Engineer: Which surface does this minibinder cover on the IraD/Gp25-like domain-containing protein from Oscillospiraceae?

Target: MELKLRSGDYVPDGVGGLLRVEGREALLQRALFRLTARRGVFPFLPELGSRLWQLGKVPPAQRQAAAAQYAAEALEGEALAVESAELGPGAEGAMALTVNCVWQGEPLPVTVEIV

Starting binder: SKRELLEEFERKLKEARSKREISEIVDEYARKLGLSPEIARQIKEILFEFGQQPIEKIIDRLYELLQ

Predicted starting complex, target first:
């Protein structure tokens, strides 16, 4: 069970504490942050986050494979099986990545924009 | 002992209910464990950005640093 986040901040529970999330919602929240955080920014935990922010440096022909590799790397240690990752166009000037995960036999697709 | 302090630190972080409590807990145990201000700052930033998921990784890394 983890504290709920909204727009990067904790969400109040209305009784002087913070809302907590469990199960699927907690896992989705963790996955979204792992995929969007820039790996290497925290020297104390250098393996936290993803290399997805570096996809622009990868040659176009190799980006699909790199995106799948970086997503699996970022989600290592979560109770997720990464089945596939699909890179496509996002908003103007961006890419969108859909990571098709499975959690406890249930599909958990996670989509992030990569700038 | 440092082991006991780290176990206590982990427990309190998992029980914390606000960013303020997390910040106070990190400051308390950074002092008790002799952690640099930079390490304390990074632990707070990680917990603020990732919630409680990385707590075990944080504690494991501290075991490595404080051997």
């Amino acid at each position: 069970m983890e504290l709920k986040l909204r727009s990067g901040d904790y969400v109040p529970d209305g009784v002087g504490g913070l809302l907590r999330v469990e199960g699927r919602e907690a896992l989705l929240q963790r996955a979204l942050f792992r995929l969007t955080a820039r790996r290497g920014v925290f020297p104390f935990l250098p393996e936290l986050g993803s290399r997805l922010w570096q996809l622009g440096k990868v040659p176009p022909a190799q980006r699909q494979a790199a995106a799948a590799q970086y997503a699996a790397e970022a989600l290592e240690g979560e109770a997720l099986a990464v089945e596939s990752a699909e890179l496509g166009p996002g908003a103007e000037g961006a890419m969108a990545l859909t990571v098709n995960c499975v959690w406890q036999g249930e599909p958990l697709p996670v989509t992030v924009e990569i700038v | 002992s440092k082991r006991e302090l780290l176990e206590e630190f982990e427990r309190k972080l998992k029980e914390a209910r606000s960013k303020r409590e997390i910040s106070e807990i990190v400051d308390e145990y950074a002092r008790k464990l002799g952690l640099s201000p930079e390490i304390a700052r990074q632990i707070k930033e990680i917990l603020f950005e990732f919630g409680q998921q990385p707590i075990e990784k944080i504690i494991d890394r501290l075991y490595e640093l404080l051997q």

Analyst: It covers a hydrophobic patch formed by target loop residues Phe42, Phe44, Leu45 and Leu48 and helix residues Phe33 and Ala37, with Arg20, Arg30 and Arg34 nearby. The binder's third and fourth helices make most of the contact. All structures and binding effects here, however plausible, are computed rather than measured.

Engineer: What does p.Gln53Gly do? Binder Gln53, in helix 4, rests against target Arg30.

Analyst: The design ranks far better and becomes the best design so far. Gly53 only grazes target Glu2 and Arg30, but binder Gln52 gains a hydrogen bond to the backbone of target Leu3. Glycine's flexibility may let its neighbour settle there.

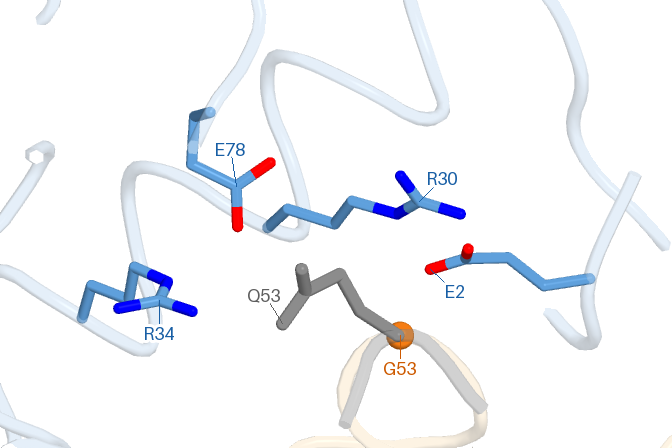
The p.Gln53Gly replacement, old residue gray and new orange, with target Glu2, Arg30 and Arg34 in blue. Dashes in these pictures mark polar contacts in a single prediction; the description keeps to bonds found in a majority of the models.

Engineer: Building on that, what about p.Lys14Arg + p.Lys19Ile + p.Phe50Tyr? Binder Lys14 in helix 1 brushes target Arg20, Lys19 in helix 2 meets target Gly8 and Tyr10, and Phe50 in helix 3 sits among target Phe33, Ala37, Phe42 and Leu48.

Analyst: It ranks worse. Arg14's backbone hydrogen-bonds to target Arg20, but Ile19 loses the hydrogen bond to target Gly8's backbone, and Tyr50 loses target Leu48. Either loss could be responsible.

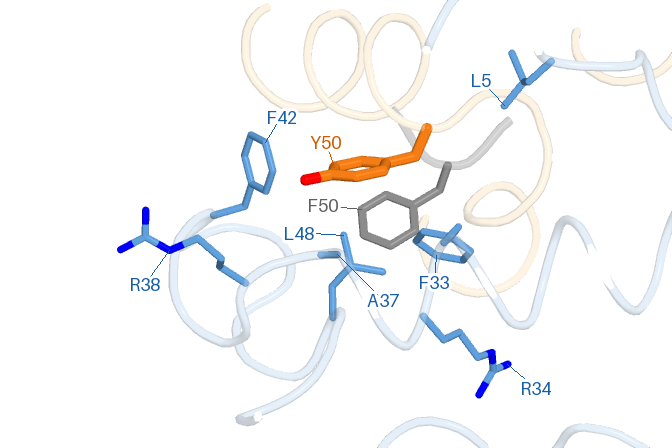
The p.Phe50Tyr replacement among target Phe33, Ala37, Phe42 and Leu48.

Engineer: And p.Pro37Asp + p.Gln52His? Binder Pro37 in helix 3 has no lasting target contact, while Gln52 in helix 4 lies against target Glu2 and Leu3.

Analyst: Predicted affinity is lower. The binder shifts, with His52 meeting target Leu19 and Arg20 and Asp37 still unengaged. Losing the bond to target Leu3 may contribute.

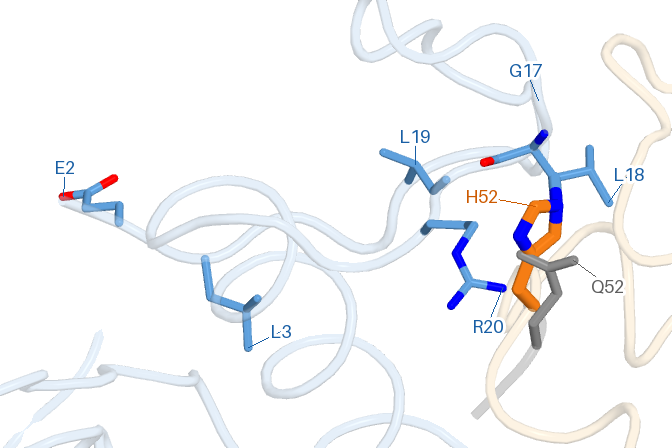
The p.Gln52His replacement with target Glu2, Leu3, Leu19 and Arg20.

Engineer: How does p.Gln42Leu + p.Ile43Trp + p.Ile58Phe fare? All three original residues, in helices 3 and 4, touch target Phe44, and binder Gln42 hydrogen-bonds to its backbone.

Analyst: It ranks far lower, and the binder cannot be placed reliably. Larger rings might crowd target Phe44, though no replacement is isolated.

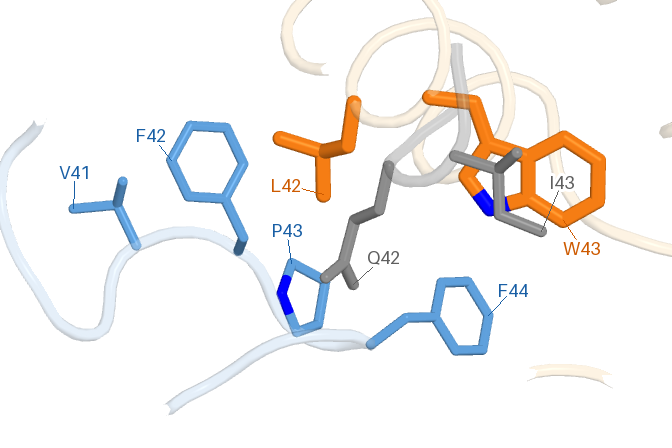
The p.Gln42Leu + p.Ile43Trp replacements beside target Phe42, Pro43 and Phe44.

Engineer: What about p.Gln42Glu + p.Gln52Glu, at the glutamines that bond to the backbones of target Phe44 and Leu3?

Analyst: The modelled interaction gets much weaker. In a shifted pose, Glu42 keeps its bond, but Glu52 only skims target Arg20, and binder Lys19 leaves target Gly8 and Tyr10. That hints at position 52 without proving it.

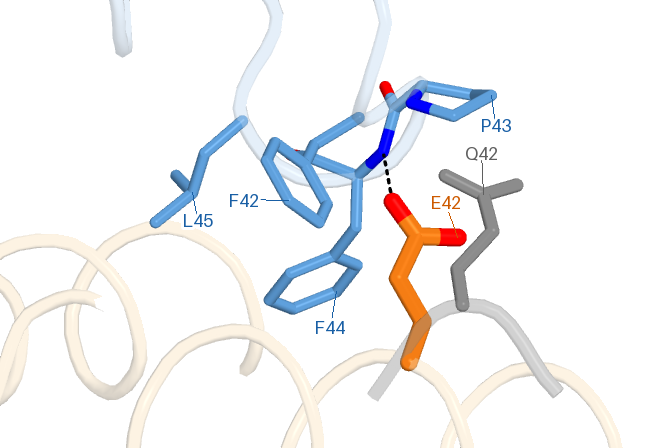
The p.Gln42Glu replacement near target Phe42, Pro43 and Phe44.

Engineer: And p.Ile43Thr + p.Arg61Ile? Binder Ile43 touches target Phe44, while Arg61 in helix 4 lies against target Phe44 and Leu45 and bonds to the former's backbone.

Analyst: This ranks far worse, with no dependable bound arrangement. Threonine offers less hydrophobic surface and isoleucine's side chain cannot hydrogen-bond, so either could loosen the hold on that loop.

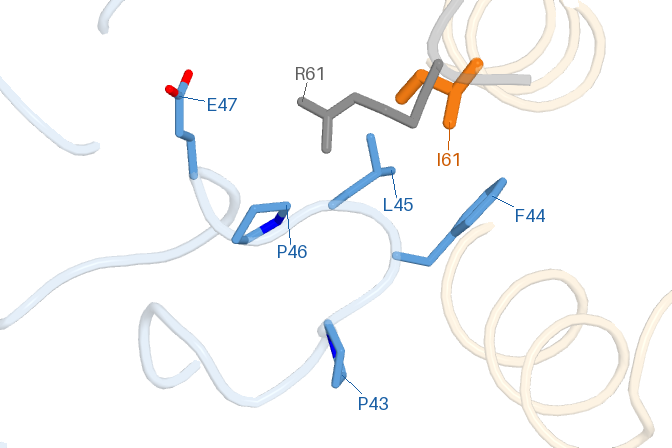
The p.Arg61Ile replacement beside target Phe44 and Leu45.

Engineer: What does p.Ala16Trp do? This binder loop alanine lightly touches target Leu3 and Arg20.

Analyst: The design ranks lower. Trp16 leans on target Leu3 and its backbone bonds to target Arg20, but binder Gln52 and Lys19 lose their bonds to target Leu3 and Gly8. The bulky ring apparently disturbs more than it adds.

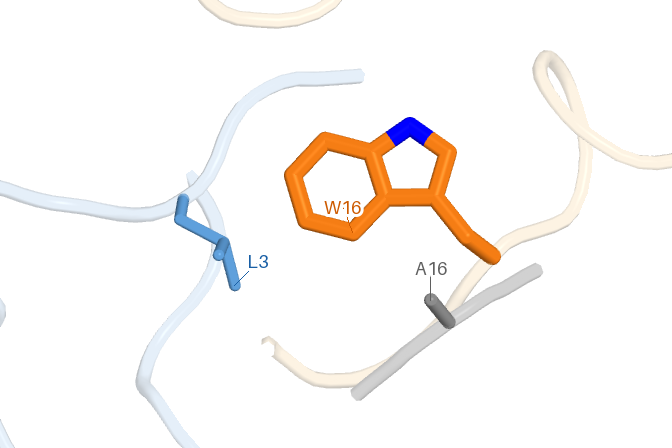
The p.Ala16Trp replacement next to target Leu3.

Engineer: How about p.Gln42Val + p.Gln52Met + p.Gly53Lys? Both binder glutamines bond to target backbone, and Gly53 grazes target Glu2 and Arg30.

Analyst: Predicted affinity is far lower, and the pose is uncertain. Neither valine nor methionine can replace an amide's hydrogen bond, and lysine might be repelled by target Arg30.

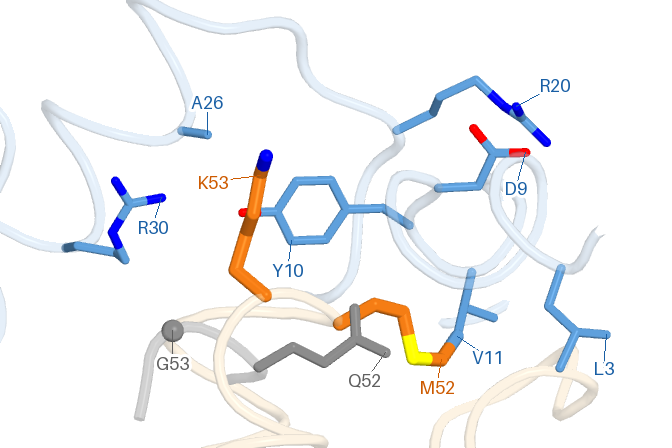
The p.Gln52Met + p.Gly53Lys replacements with target Leu3, Tyr10, Arg20 and Arg30.

Engineer: And p.Arg61Ser + p.Leu65Phe, where both helix 4 residues flank target Phe44?

Analyst: It ranks far worse, leaving no trustworthy contacts to interpret. Serine probably lacks arginine's reach, though the added ring could also interfere.

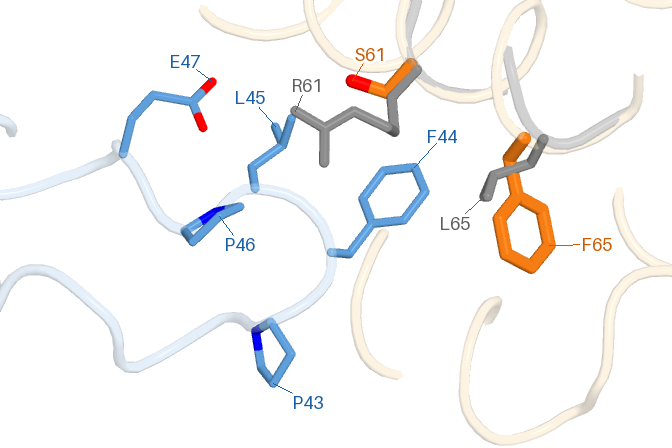
The p.Arg61Ser + p.Leu65Phe variant laid onto the earlier pose, near target Phe44 and Leu45.

Engineer: What does p.Gln42Ile do alone? The glutamine contacts target Phe42 and Phe44.

Analyst: The modelled interaction gets far weaker, and no clear pose emerges. Isoleucine cannot bond to the target backbone, and its branched shape may fit poorly against this loop.

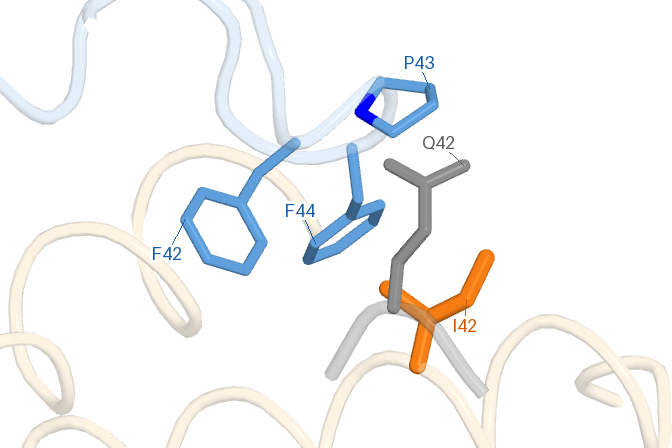
The p.Gln42Ile replacement beside target Phe42, Pro43 and Phe44.

Engineer: What about p.Arg17Glu + p.Gln42Gly + p.Leu65Val? Binder loop residue Arg17 sits near the likewise positive target Arg20, and the other two contact target Phe44.

Analyst: It ranks better, so all three join Gly53 in the best design so far. Glu17 forms a salt bridge with target Arg20 and touches target Leu18, while Gly42 and Val65 hardly reach target Phe44. Turning repulsion into attraction plausibly outweighs the lost contacts, although the replacements are not separated. Evidently the glutamine's bond is dispensable in this combination.

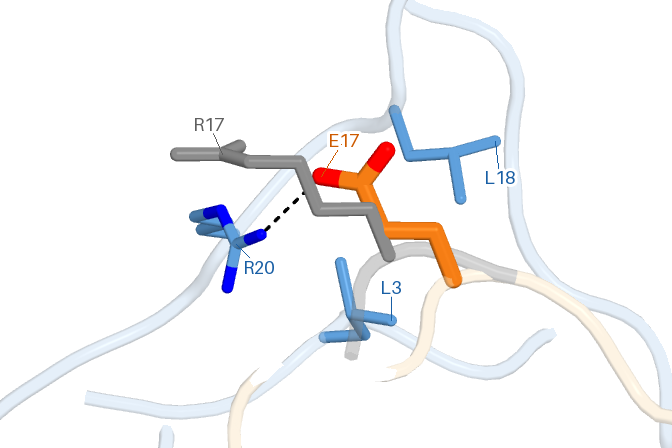
The p.Arg17Glu replacement with target Leu3, Leu18 and Arg20.

Engineer: From there, what does p.Gln52Lys + p.Lys57Asp do? Binder Gln52 holds target Glu2 and Leu3, and Lys57 in helix 4 touches target Leu45 near positive target Arg34.

Analyst: It ranks far lower. Asp57 makes salt bridges with target Arg30 and Arg34, but the binder moves, Lys52 finds no steady partner, and binder Glu17 loses its bridge. The new charge pairs seemingly cannot repay those losses.

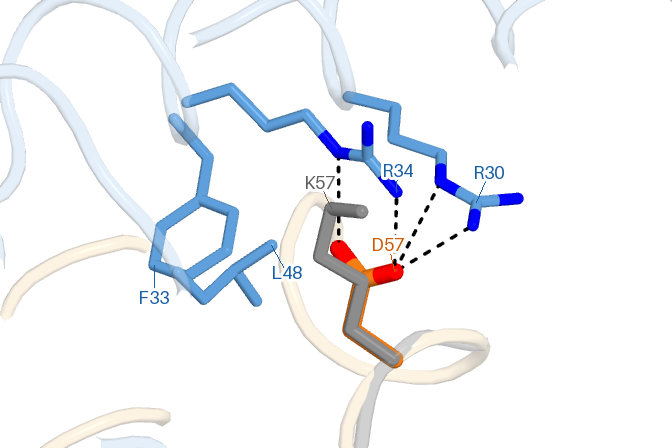
The p.Lys57Asp replacement near target Arg30 and Arg34, with the old binder laid onto the new pose.

Engineer: And p.Gly42Gln + p.Glu49Leu + p.Pro54Tyr? Binder Gly42 grazes target Phe44, Glu49 in helix 3 rests on target Phe42, and Pro54 in helix 4 skims target Leu45.

Analyst: Predicted affinity is much lower. Gln42 regains its bond, Leu49 meets target Phe33, and Tyr54 hydrogen-bonds to target Arg34. However, the pose shifts, separating binder Glu17 from target Leu18 and binder Gln52 from target Glu2, which may be the cost.

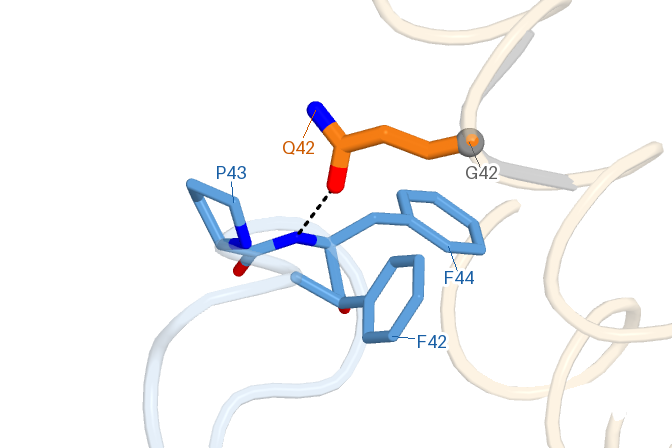
The p.Gly42Gln replacement near target Phe42 and Phe44, with the old binder laid onto the new pose.

Engineer: How does p.Ile46Val + p.Lys57Arg fare? Binder Ile46 in helix 3 nestles among target Phe42, Phe44, Leu45 and Leu48, and Lys57 touches target Leu45.

Analyst: The design ranks far worse. Val46 loses target Phe44 and Leu48. Arg57 gains polar contacts with target Glu47 and Glu76 but remains near target Arg34. Poorer filling of the hydrophobic patch is a likely contributor.

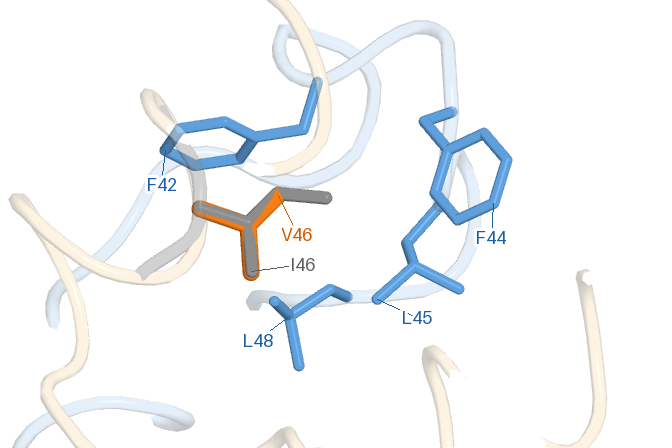
The p.Ile46Val replacement among target Phe42, Phe44, Leu45 and Leu48.

Engineer: What about p.Lys57Arg + p.Arg61Gln? Both original residues contact target Leu45, and Arg61 also covers target Phe44.

Analyst: The modelled interaction gets much weaker, without a reliable placement. Glutamine may cover the loop less well, while binder position 57 stays positive.

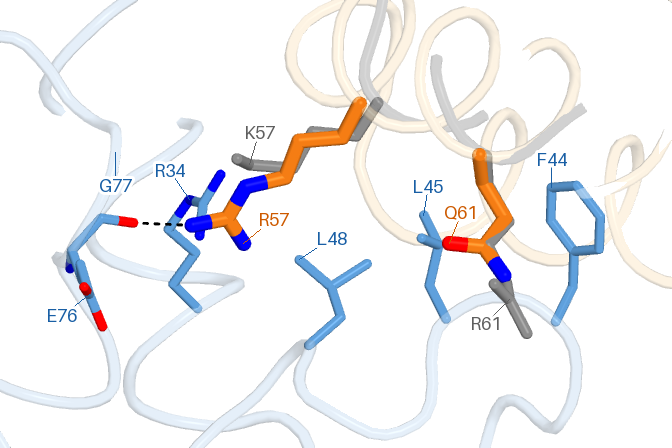
The p.Lys57Arg + p.Arg61Gln replacements with target Arg34, Phe44 and Leu45.

Engineer: And p.Gly42Gln + p.Lys57Glu? Binder Gly42 scarcely meets target Phe44, and Lys57 lies by target Leu45 and Arg34.

Analyst: Predicted affinity is higher, and both are kept. Glu57 forms a salt bridge with target Arg34 while retaining target Leu45, and binder Gln42 and Arg61 again bond to target Phe44's backbone. Charge matching and restored bonds may both help.

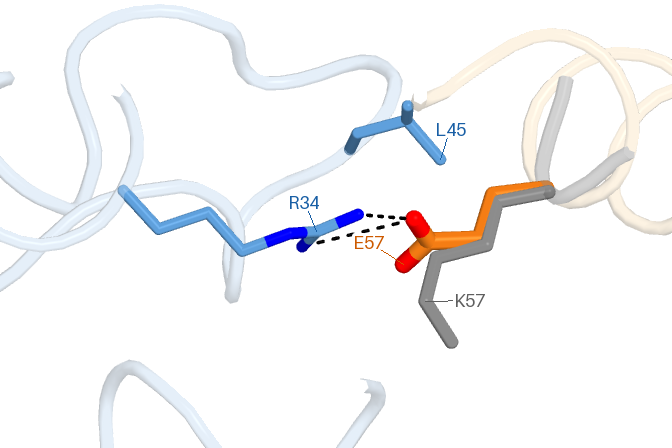
The p.Lys57Glu replacement beside target Arg34 and Leu45.

Engineer: On that design, what does p.Ile46Tyr + p.Pro54Glu do? Binder Ile46 contacts target Phe42, Leu45 and Leu48, and Pro54 brushes target Arg34.

Analyst: It ranks far lower, with no convincing pose. Tyrosine may be too large for that space, or losing proline may alter helix 4.

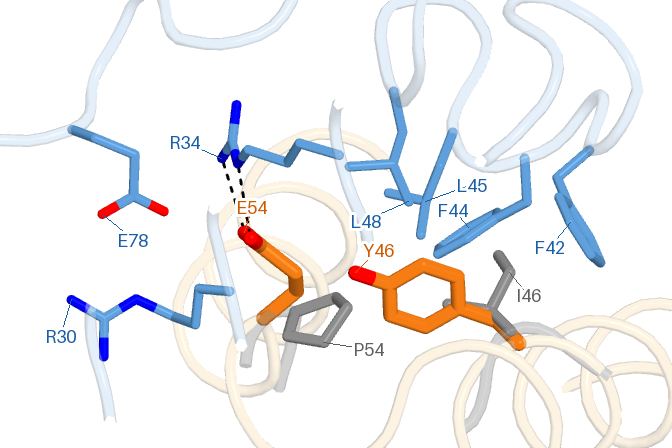
The p.Ile46Tyr + p.Pro54Glu replacements with target Arg34, Phe42, Leu45 and Leu48.

Engineer: What about p.Gln52Asn? The glutamine touches target Glu2 and bonds to target Leu3's backbone.

Analyst: This ranks far worse. Asn52 bonds to target Tyr10's backbone instead, the binder shifts, and its Glu17 and Lys19 lose their links to target Arg20 and Gly8. Since the amide is retained, glutamine's length seems to matter too.

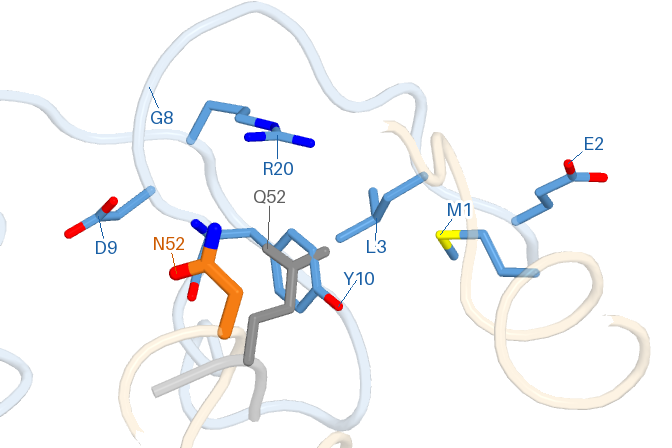
The p.Gln52Asn replacement with target Glu2, Leu3, Asp9 and Tyr10.

Engineer: Which design is best overall?

Analyst: The one carrying p.Arg17Glu + p.Gln53Gly + p.Lys57Glu + p.Leu65Val, with binder Gln42 restored. It ranks far better than the start, and its interface is confidently predicted.

Final binder: SKRELLEEFERKLKEAESKREISEIVDEYARKLGLSPEIARQIKEILFEFGQGPIEEIIDRLYEVLQ

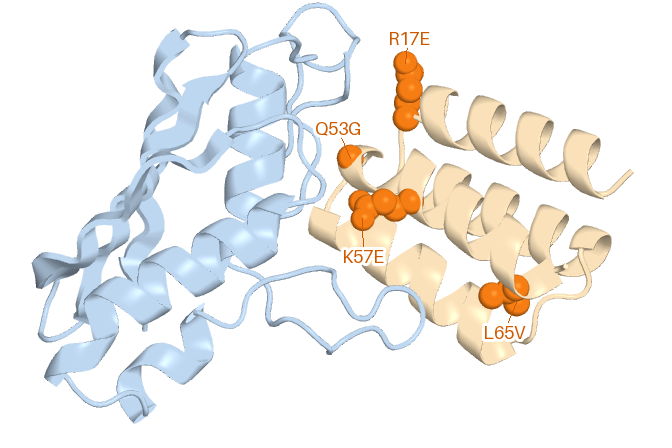
The final complex, target pale blue and binder pale orange, with side chains that differ from the start as orange spheres.

Engineer: So what does this target want from a binder?

Analyst: The predictions favor a closely fitted hydrophobic centre. Binder Ile39, Ile43, Ile58 and Leu62 surround target Phe44, while binder Ile46 and Phe50 cover the patch around target Phe42 and Leu48. Around it, they favor long polar side chains that reach target backbone: binder Lys19, Gln42, Gln52 and Arg61. Glycine at binder position 53 is the clearest single gain. Glutamates at binder positions 17 and 57 appear to suit target Arg20 and Arg34, though each arrives with other replacements.

The predictions disfavor Trp16, Ile42 and Asn52 in the binder individually, and, less certainly, the combinations that resize its hydrophobic centre or remove Arg61. Added contacts deserve caution when they displace existing ones, since every design with a clearly shifted pose ranks lower.